Target, the gliding motility lipoprotein GldH from Bacteroidales (possibly a single domain of it): MKIRSKVLLLFFFGGLMCSCAKNNYEPSVQWFKFNCRNTQKSFNIDFSLRVSATYKDETLPVMLEILSPSGIRYRDTLKIPVRQQGGDGLTTVVRSGVWRDILWHYRKNVSFPLTGRWLFTIYYLEPGTKEGKIKEFKLKVQ

Starting antibody Fv: VH: QVQLKQSGPGLVQPGGSLSITCTVSGFSLSDNVMHWVRQSPGKGLEWLGVIYILGQTAYNTPFTSRLSINKDNSKSQVFFKMNSLQSNDTAIYYCARLVYSPGEKDGYWGQGTLVTVSA VL: DIQMTQSPVILSVSPGERVSFSCRASQSLFFFLHWYQQRTNGSPRLLIKYASILASGIPSRFSGSGSGTDFTLSINSVESEDIADYYCQQDQGNTLTFGAGTKLELK

Backbone model:
């Protein structure tokens, strides 16, 4: 049986930063639910988060895991731009005091091949996330 | 309490077929993915395949032509069938609910079914 | 397939000693690695999931660490009931693979 995984296959070019330099981190996990009622409808997938102004890296590396209603898991390593606004219009960065507010347009006009509950899980890949530098992480499917 | 109970041991002739029933309790097959793994002295622990919540299957490449996994959610049963067994298929066969998320209880295995293939 | 290499093959220890088990992967798993204990005539028992998360009901003397390709399971004070085989398992790929195991035995 073929699964329509192409709709969920997330092209990620920043995976090269995933070389394994970190040995003693504790993974932090956040999850988001989306109930798909119509497989023909298109959605946008956006990330929003608040990052400390003292966070020095250009990106926040995360693992996105998508759990389908059938139980099939899809995983992708993402480098969320968190420092500079992108020239392509996909990233908005607004300084708010000691924080930067990030909106990242991850996917546009995607559909989900199964009705039912989709679970999105974010795993933080860097140690600094445990020190209160990342707040209000949200994933929206609209 | 989660339990995975497998049908008993088998003696199979070369070229014969193997059937194992895994009966689960304490959770629903309509909400959980189920795996099959075998263990032999020659190859250790070897993943065989999976049946997903909606009945789709995936099999490890060497077994694709001779393995069939099915289930009946209303009976809480998973059915494992393998054909064309040879002596190197002698192993303990397990059904398992493997690790699936950080926050849930998982990692449950059946008691295993010893399968011996001999002339 | 992702190959898993466990070392050493056998660990011989006295009760109360600290021991460590090594598992290496042929490609990055990030943290999608799990550890199992298997006692003689028993089924695999989950110890650690996602490299470092202690499974439900597992004593705190067990711990896991590592990410990427190099992972370690530790027992900080071995008890006689810990005599078993220990396996690592990855689920980063679509085909799940296991290490060949490390046997823990008493001196």
């Amino acid at each position: 049986m073929k699964i329509r995984s192409k709709v969920l296959l997330l092209f990620f070019f920043g995976g090269l930063m995933c070389s394994c330099a970190k040995n003693n981190y504790e993974p932090s996990v956040q999850w988001f639910k989306f109930n798909c009622r119509n497989t023909q409808k298109s959605f946008n997938i956006d990330f929003s988060l608040r990052v400390s102004a003292t966070y020095k890296d250009e990106t926040l590396p995360v693992m996105l895991e998508i759990l389908s209603p059938s139980g099939i898991r899809y995983r992708d390593t993402l480098k969320i731009p968190v420092r500079q606004q992108g020239g392509d219009g996909l990233t908005t960065v607004v300084r708010s005091g000691v924080w930067r507010d990030i909106l990242w347009h991850y996917r546009k006009n995607v559909s989900f091949p199964l009705t039912g509950r989709w679970l999105f899980t974010i795993y933080y890949l860097e140690p600094g996330t445990k020190e209160g530098k990342i707040k209000e992480f949200k994933l929206k499917v609209q | 309490q989660v339990q995975l109970k497998q049908s008993g041991p088998g003696l199979v002739q070369p070229g014969g077929s193997l059937s194992i029933t895994c009966t689960v309790s304490g959770f629903s097959l309509s909400d959980n993915v189920m795996h099959w793994v075998r263990q032999s002295p020659g190859k250790g622990l070897e993943w065989l395949g999976v049946i997903y919540i909606l009945g789709q299957t995936a099999y490890n490449t060497p077994f694709t032509s001779r393995l069939s996994i099915n289930k009946d959610n209303s009976k809480s049963q998973v059915f494992f069938k393998m054909n064309s067994l040879q002596s190197n298929d002698t192993a303990i066969y397990y059904c398992a609910r493997l690790v699936y998320s950080p926050g849930e209880k998982d990692g449950y295995w059946g008691q295993g079914t010893l399968v011996t293939v001999s002339a | 397939d992702i190959q898993m290499t466990q070392s050493p093959v056998i660990l011989s220890v006295s009760p109360g000693e600290r021991v460590s088990f090594s598992c290496r992967a042929s490609q990055s798993l990030f943290f999608f690695l799990h550890w199992y204990q298997q006692r003689t005539n028993g089924s695999p028992r989950l110890l650690i999931k996602y490299a470092s998360i202690l499974a439900s009901g597992i004593p705190s003397r067990f711990s896991g660490s590592g990410s990427g390709t190099d992972f370690t399971l530790s027992i900080n004070s071995v008890e006689s009931e810990d005599i078993a085989d220990y396996y690592c398992q990855q689920d980063q790929g679509n085909t799940l693979t296991f290490g060949a195991g490390t046997k823990l035995e008493l001196k």

The site lies on target strands bearing Met63, Leu67, Gly71, Ile72, Arg73, Arg75 and Tyr123, with Pro27, Ser70 and Leu125 in loops. Antibody residues carry H: or L: for the heavy or light chain, and target residues have no prefix. Numbering is sequential along each chain. All structures and binding outcomes here are computer predictions, not measurements. Each candidate is built on and compared with the template, the best design up to that point.

The first candidate combines H:Y52K, L:F31R and L:Y50L. In CDR-H2, H:Tyr52 rests on Gly71 and Ile72. L:Phe31 in CDR-L1 meets Pro27, Tyr123 and Leu125, while L:Tyr50 in CDR-L2 only grazes Pro27, Arg73 and Tyr123. The set is expected to reduce affinity sharply, and no reliable pose emerges. Trading packed rings for positive charges may suit an arginine-bearing site poorly.

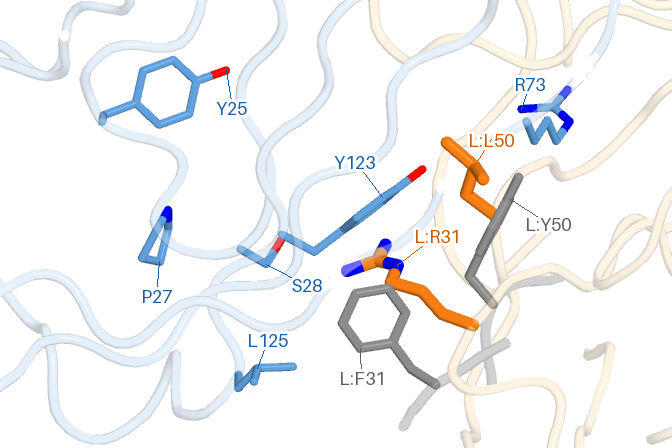
L:F31R and L:Y50L near Pro27, Arg73, Tyr123 and Leu125, with old side chains gray, new ones orange and target residues blue. Each close-up shows one of several predicted models, with close polar atoms joined by dashes; only those that persist from model to model count as bonds in the text.

Candidate 2 carries H:Y52P, H:L54A and L:Y50L. Besides the same two tyrosines, it replaces H:Leu54, which contacts Ser70 and Leu114. This is predicted to be very damaging, leaving the placement uncertain. Both CDR-H2 mutations remove packing surface, and proline could also distort the loop.

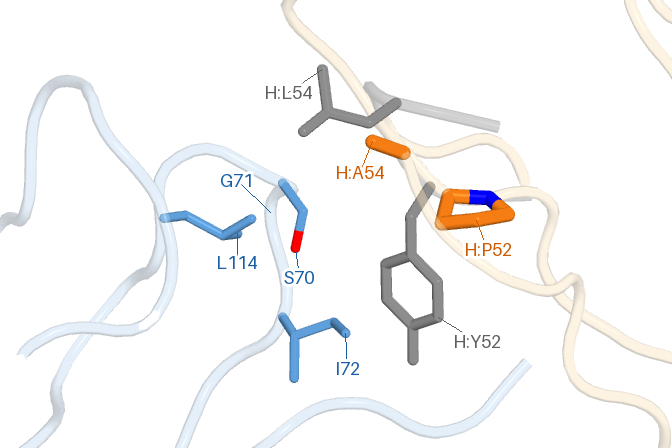
H:Y52P and H:L54A laid onto the template's pose, beside Ser70, Gly71, Ile72 and Leu114.

In candidate 3, H:L54D alters the leucine lying against Ser70 and Leu114, while H:E104I and H:K105Y replace CDR-H3 residues with no lasting target contact. Together they are expected to enhance affinity, and all three enter the template. The pose shifts, and H:Asp54 touches Ser70 but no longer Leu114. H:Ile104 and H:Tyr105 still make no stable contact. The contacts do not explain the gain, though a change in the shape of CDR-H3 is possible.

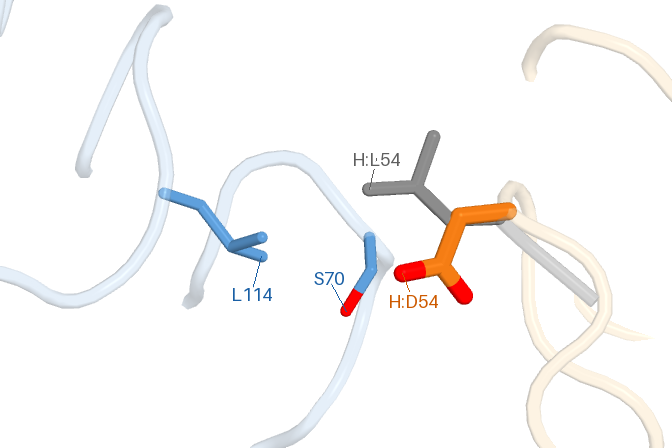
H:L54D near Ser70 and Leu114, with the old binder laid onto the new pose.

Candidate 4 makes H:Y52R, L:Y50F and L:S52D. H:Tyr52 covers Gly71 and Ile72, L:Tyr50 sits at the fringe, and in this template L:Ser52 lies against Tyr25 and hydrogen-bonds to its backbone. The combination is predicted to be strongly deleterious. Without a dependable pose the cause is uncertain, but arginine may be a poor substitute for a flat ring over glycine, whose lack of a side chain exposes the backbone.

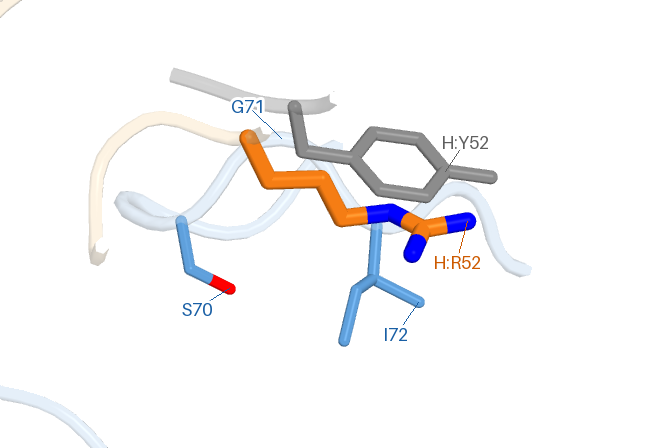
H:Y52R beside Ser70, Gly71 and Ile72.

H:Y52D, L:F30L and L:Y50R come next, replacing the ring over Gly71 and Ile72, the CDR-L1 phenylalanine on Met63 and Leu125, and the peripheral L:Tyr50. Affinity is expected to fall steeply, and the complex cannot be placed with confidence. Negative charge at H:52 appears no more suitable than positive charge, which suggests that the lost ring matters.

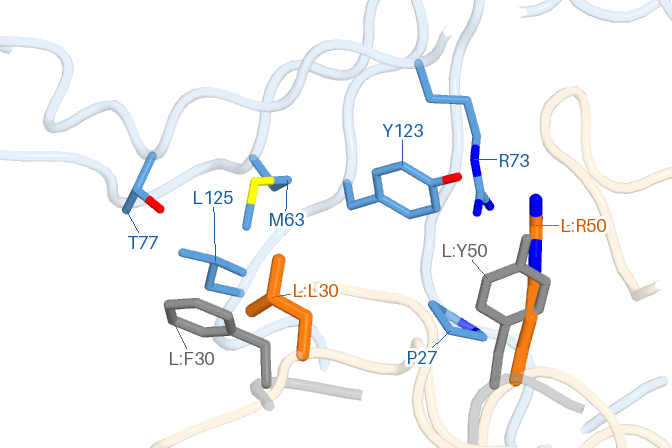
L:F30L and L:Y50R laid onto the template's pose, near Pro27, Met63, Arg73, Tyr123 and Leu125.

Candidate 6 brings together H:Y100S, L:F30Y and L:D91S. H:Tyr100 in CDR-H3 packs against Leu67, Gly71 and Arg73, hydrogen-bonding to the Gly71 backbone and, through its own backbone, to Arg73. L:Phe30 touches Met63 and Leu125. L:Asp91 in CDR-L3 forms salt bridges with Arg73 and Arg75, and its backbone bonds to Arg75. The trio is predicted to be highly damaging and yields no trustworthy pose. The serines probably give up too much packing and charge pairing around Arg73.

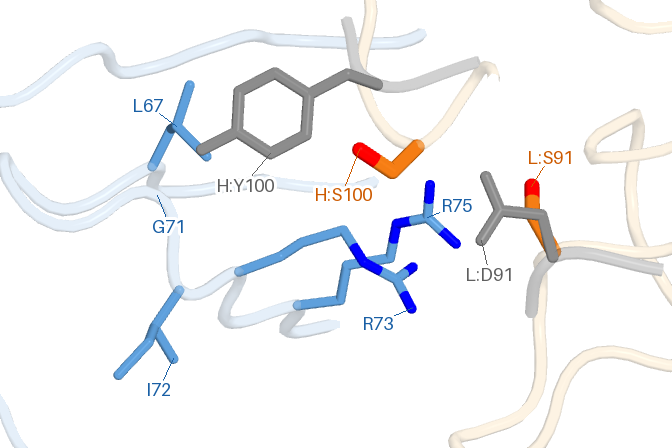
H:Y100S and L:D91S with Leu67, Gly71, Arg73 and Arg75.

With H:Y52N, H:Y100R and L:I53T, candidate 7 changes both tyrosines that meet Gly71, plus a CDR-L2 isoleucine touching Glu26. A large reduction in affinity is expected, with no settled binding mode. Gly71 would lose its aromatic cover, and H:Arg100 might repel Arg73.

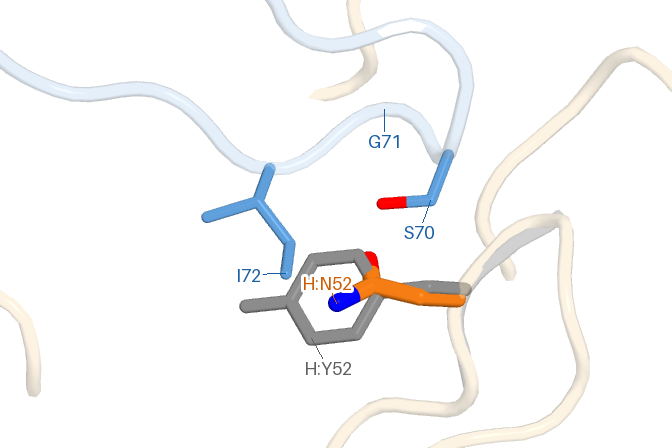
H:Y52N laid onto the template's pose, next to Ser70, Gly71 and Ile72.

Candidate 8 has L:F31Y, L:F32N and L:S52E. L:Phe31 contacts Pro27 and Tyr123, L:Phe32 lies among Met63, Arg75 and Tyr123, and L:Ser52 bonds to the Tyr25 backbone. The changes are predicted to be severely deleterious, and the pose is unresolved. One plausible cause is that small, polar asparagine cannot fill the space of L:Phe32, although the other mutations may contribute.

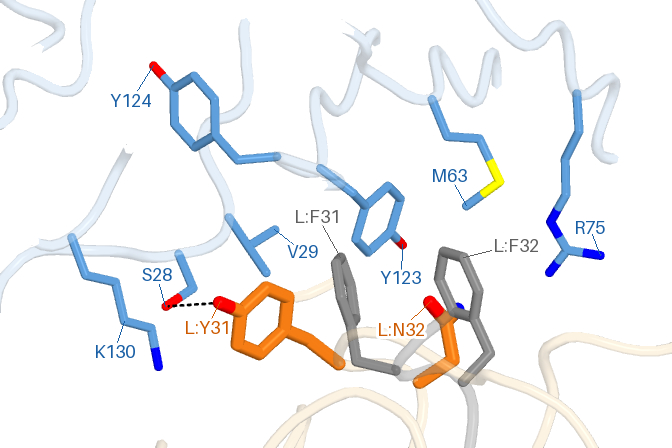
L:F31Y and L:F32N near Met63, Arg75 and Tyr123.

Candidate 9 joins H:D54T, L:Y50M and L:D91S. H:Asp54 touches Ser70, L:Tyr50 brushes Pro27, Arg73 and Tyr123, and L:Asp91 pairs with Arg73 and Arg75. These mutations are expected to reduce affinity. H:Thr54 keeps the Ser70 contact and L:Met50 settles against Tyr123, but L:Ser91 holds the arginines only through its backbone. In the shifted pose, H:Tyr100 loses Leu67 and Gly71, hydrogen bond included. Those losses and the missing salt bridges likely outweigh the new packing.

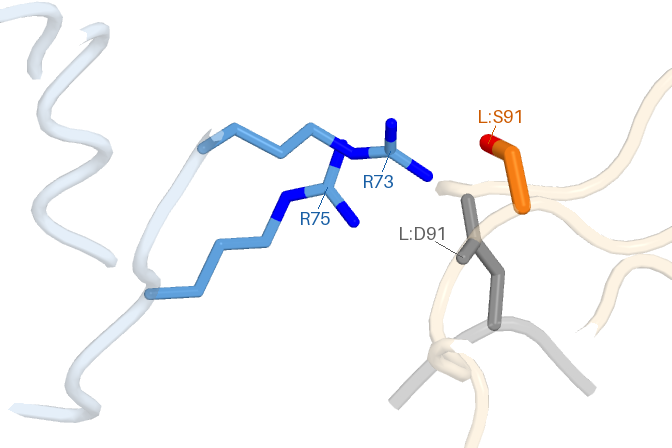
L:D91S beside Arg73 and Arg75.

In candidate 10 the mutations are H:I53N, H:Y100D and L:F32I. H:Ile53 rests on Ser70, and their backbones hydrogen-bond. H:Tyr100 spans Leu67, Gly71 and Arg73, and L:Phe32 meets Met63, Arg75 and Tyr123. The result is predicted to be very damaging, with no credible pose. Aspartate could in principle pair with Arg73, but that seems unable to compensate for removing two rings.

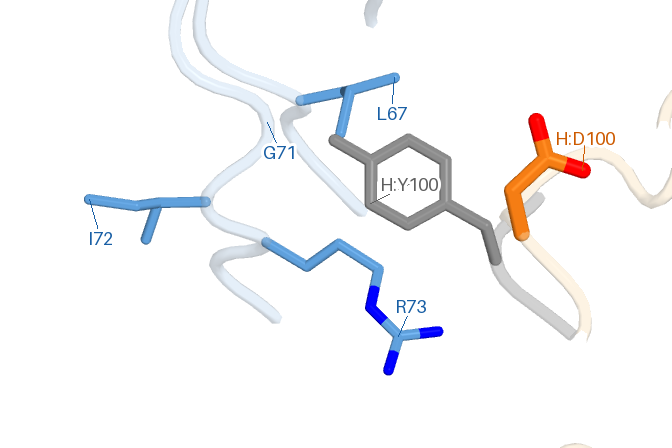
H:Y100D laid onto the template's pose, among Leu67, Gly71, Ile72 and Arg73.

Candidate 11 applies H:Y52Q and H:Y100M to the tyrosines around Gly71, and L:Q92E to a CDR-L3 residue that skims Met63 and Arg75. It is expected to reduce affinity greatly. The pose moves, leaving H:Gln52 in faint contact with Ser70, Gly71 and Ile72, and H:Met100 packed only against Arg73. L:Glu92 just reaches Arg75, and L:Phe30 loses Leu125. Flexible side chains apparently reproduce neither the rings' packing nor the hydrogen bond to Gly71.

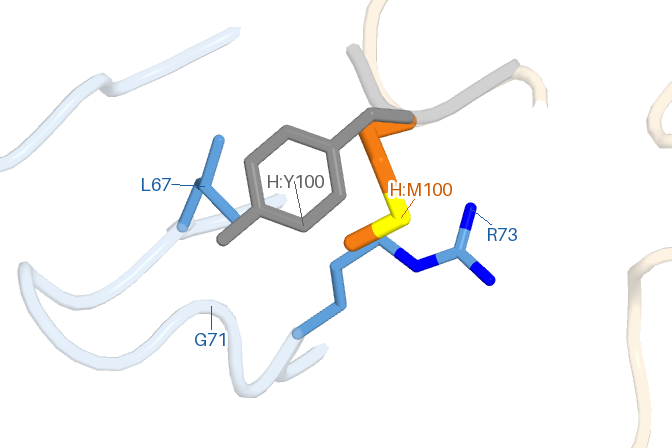
H:Y100M near Leu67, Gly71 and Arg73, with the old binder laid onto the new pose.

Candidate 12 introduces H:I53L, L:F30Y and L:F31M. H:Ile53 sits on Ser70, L:Phe30 on Met63 and Leu125, and L:Phe31 on Pro27 and Tyr123. The combination is predicted to be beneficial and becomes the template. With a shift in pose, H:Leu53 retains its packing and backbone bond with Ser70 and also reaches Gly71. L:Tyr30 keeps both partners, while L:Met31 keeps only Tyr123. Leucine's different branching may improve the fit, but no single mutation can be credited.

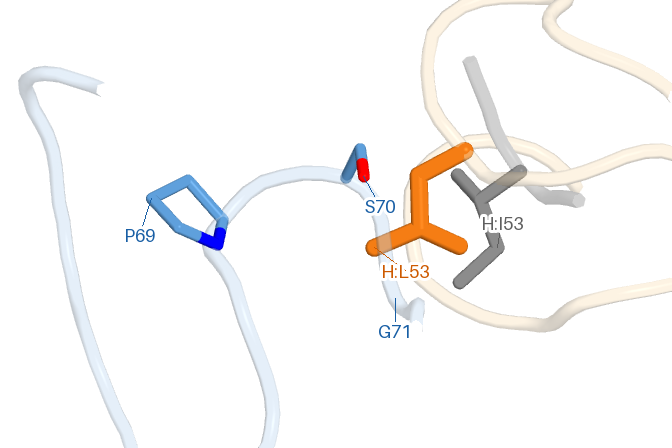
H:I53L beside Pro69, Ser70 and Gly71.

H:Y100D, H:S101G and L:I53T make up candidate 13. In the current template, H:Tyr100 still packs against Leu67, Gly71 and Arg73, H:Ser101 hydrogen-bonds to Glu65, and L:Ile53 contacts Pro27. The prediction is strongly deleterious. H:Asp100 finds no consistent partner, H:Gly101 trades the Glu65 bond for one from its backbone to Tyr123, and L:Thr53 hardly reaches Pro27. Losing the tyrosine's contacts is the likeliest cause, with no salt bridge to Arg73 in return.

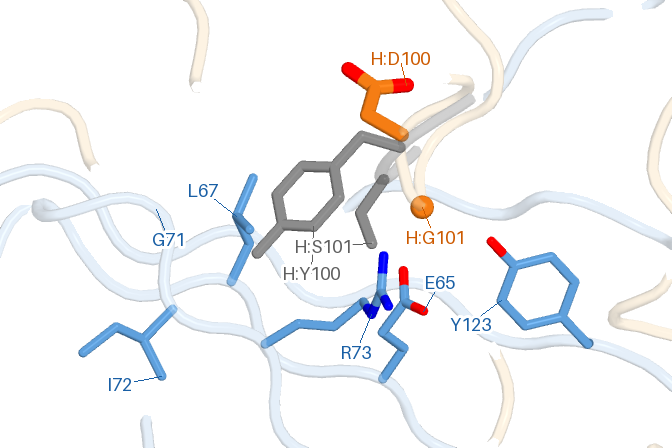
H:Y100D and H:S101G with Glu65, Leu67, Gly71, Arg73 and Tyr123.

Candidate 14 combines H:L98E, L:I53T and L:D91S. H:Leu98 in CDR-H3 has no regular target contact, and L:Ile53 lies on Pro27. L:Asp91 now has a salt bridge with Arg73, and its backbone bonds to Arg73 and Arg75. A major drop in affinity is expected. H:Glu98 takes over the Arg73 salt bridge, but L:Ser91 keeps only the backbone bond to Arg75 and L:Thr53 leaves the target. The pose shifts and H:Tyr100 loses its bond to Gly71. Supplying the charge from another loop seems not to preserve the surrounding fit.

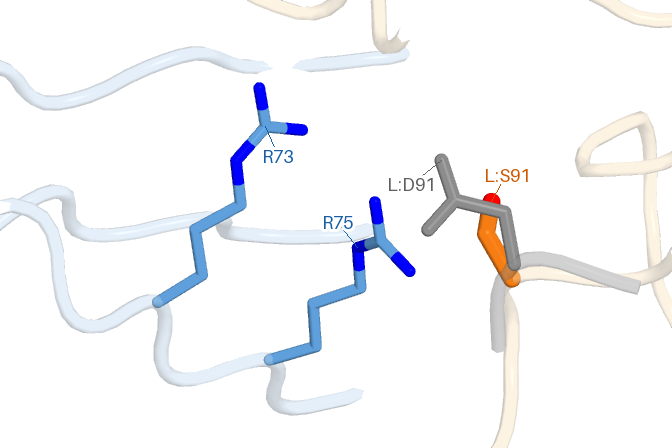
L:D91S next to Arg73 and Arg75.

Candidate 15 carries H:P102Q, H:I104V and L:D91E. H:Pro102 in CDR-H3 packs against Trp31 and Thr121, H:Ile104 has no stable contact, and L:Asp91 engages Arg73 and Arg75. The set is predicted to be deleterious. L:Glu91 forms salt bridges with both arginines but loses the backbone bond to Arg73. H:Gln102 only skims Trp31, Leu119 and Thr121, and H:Val104 stays clear. As the pose shifts, H:Tyr100 loses Leu67 and its Gly71 bond, and L:Met31 loses Tyr123. The longer acid or the loss of proline's rigidity may displace these neighbors.

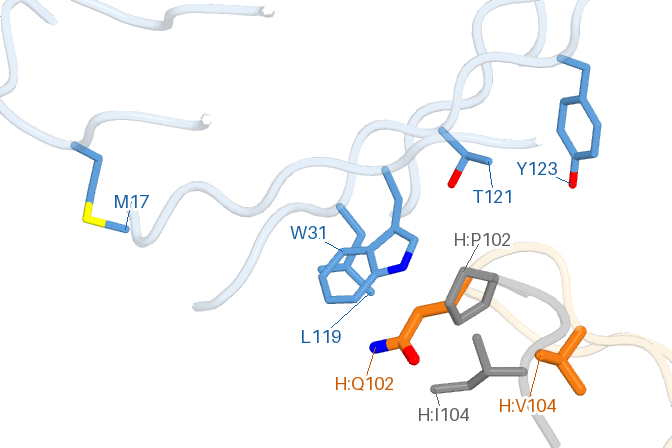
H:P102Q and H:I104V near Trp31, Leu119 and Thr121.

The best design overall is candidate 12: VH: QVQLKQSGPGLVQPGGSLSITCTVSGFSLSDNVMHWVRQSPGKGLEWLGVIYLDGQTAYNTPFTSRLSINKDNSKSQVFFKMNSLQSNDTAIYYCARLVYSPGIYDGYWGQGTLVTVSA VL: DIQMTQSPVILSVSPGERVSFSCRASQSLYMFLHWYQQRTNGSPRLLIKYASILASGIPSRFSGSGSGTDFTLSINSVESEDIADYYCQQDQGNTLTFGAGTKLELK

It carries H:I53L, H:L54D, H:E104I, H:K105Y, L:F30Y and L:F31M. It is expected to have much higher affinity than the starting antibody, though confidence in its modelled interface is only moderate.

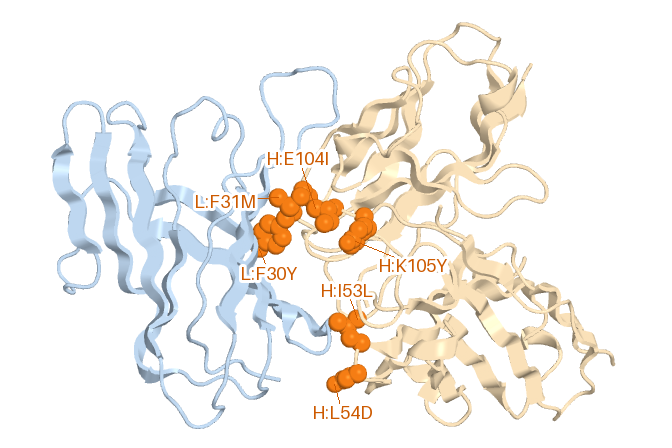
The whole final complex, with the target pale blue, the binder pale orange and side chains that differ from the start as orange spheres.

For this target, the predictions favor tyrosines at H:52 and H:100, covering Gly71 and its neighbors Ile72, Leu67 and Arg73, with H:Tyr100 bonded to the Gly71 backbone. They also favor phenylalanine at L:32 against Met63, Arg75 and Tyr123, and a short acid, aspartate, at L:91 beside the arginines. Every candidate that replaces one of these is predicted to bind more weakly, although each also carries other mutations.

Around that core, the favored arrangement has leucine at H:53 on Ser70 and Gly71, an aromatic ring at L:30 on Met63 and Leu125, and a hydrophobic side chain at L:31 on Tyr123. H:Ser101 bonds to Glu65, H:Pro102 rests on Trp31, and L:Ile53 meets Pro27. H:54, H:104 and H:105 appear to have room for change. The predictions argue against swapping the core rings for small, flexible or charged side chains, and against gaining a salt bridge at the cost of the contacts made by H:Tyr100.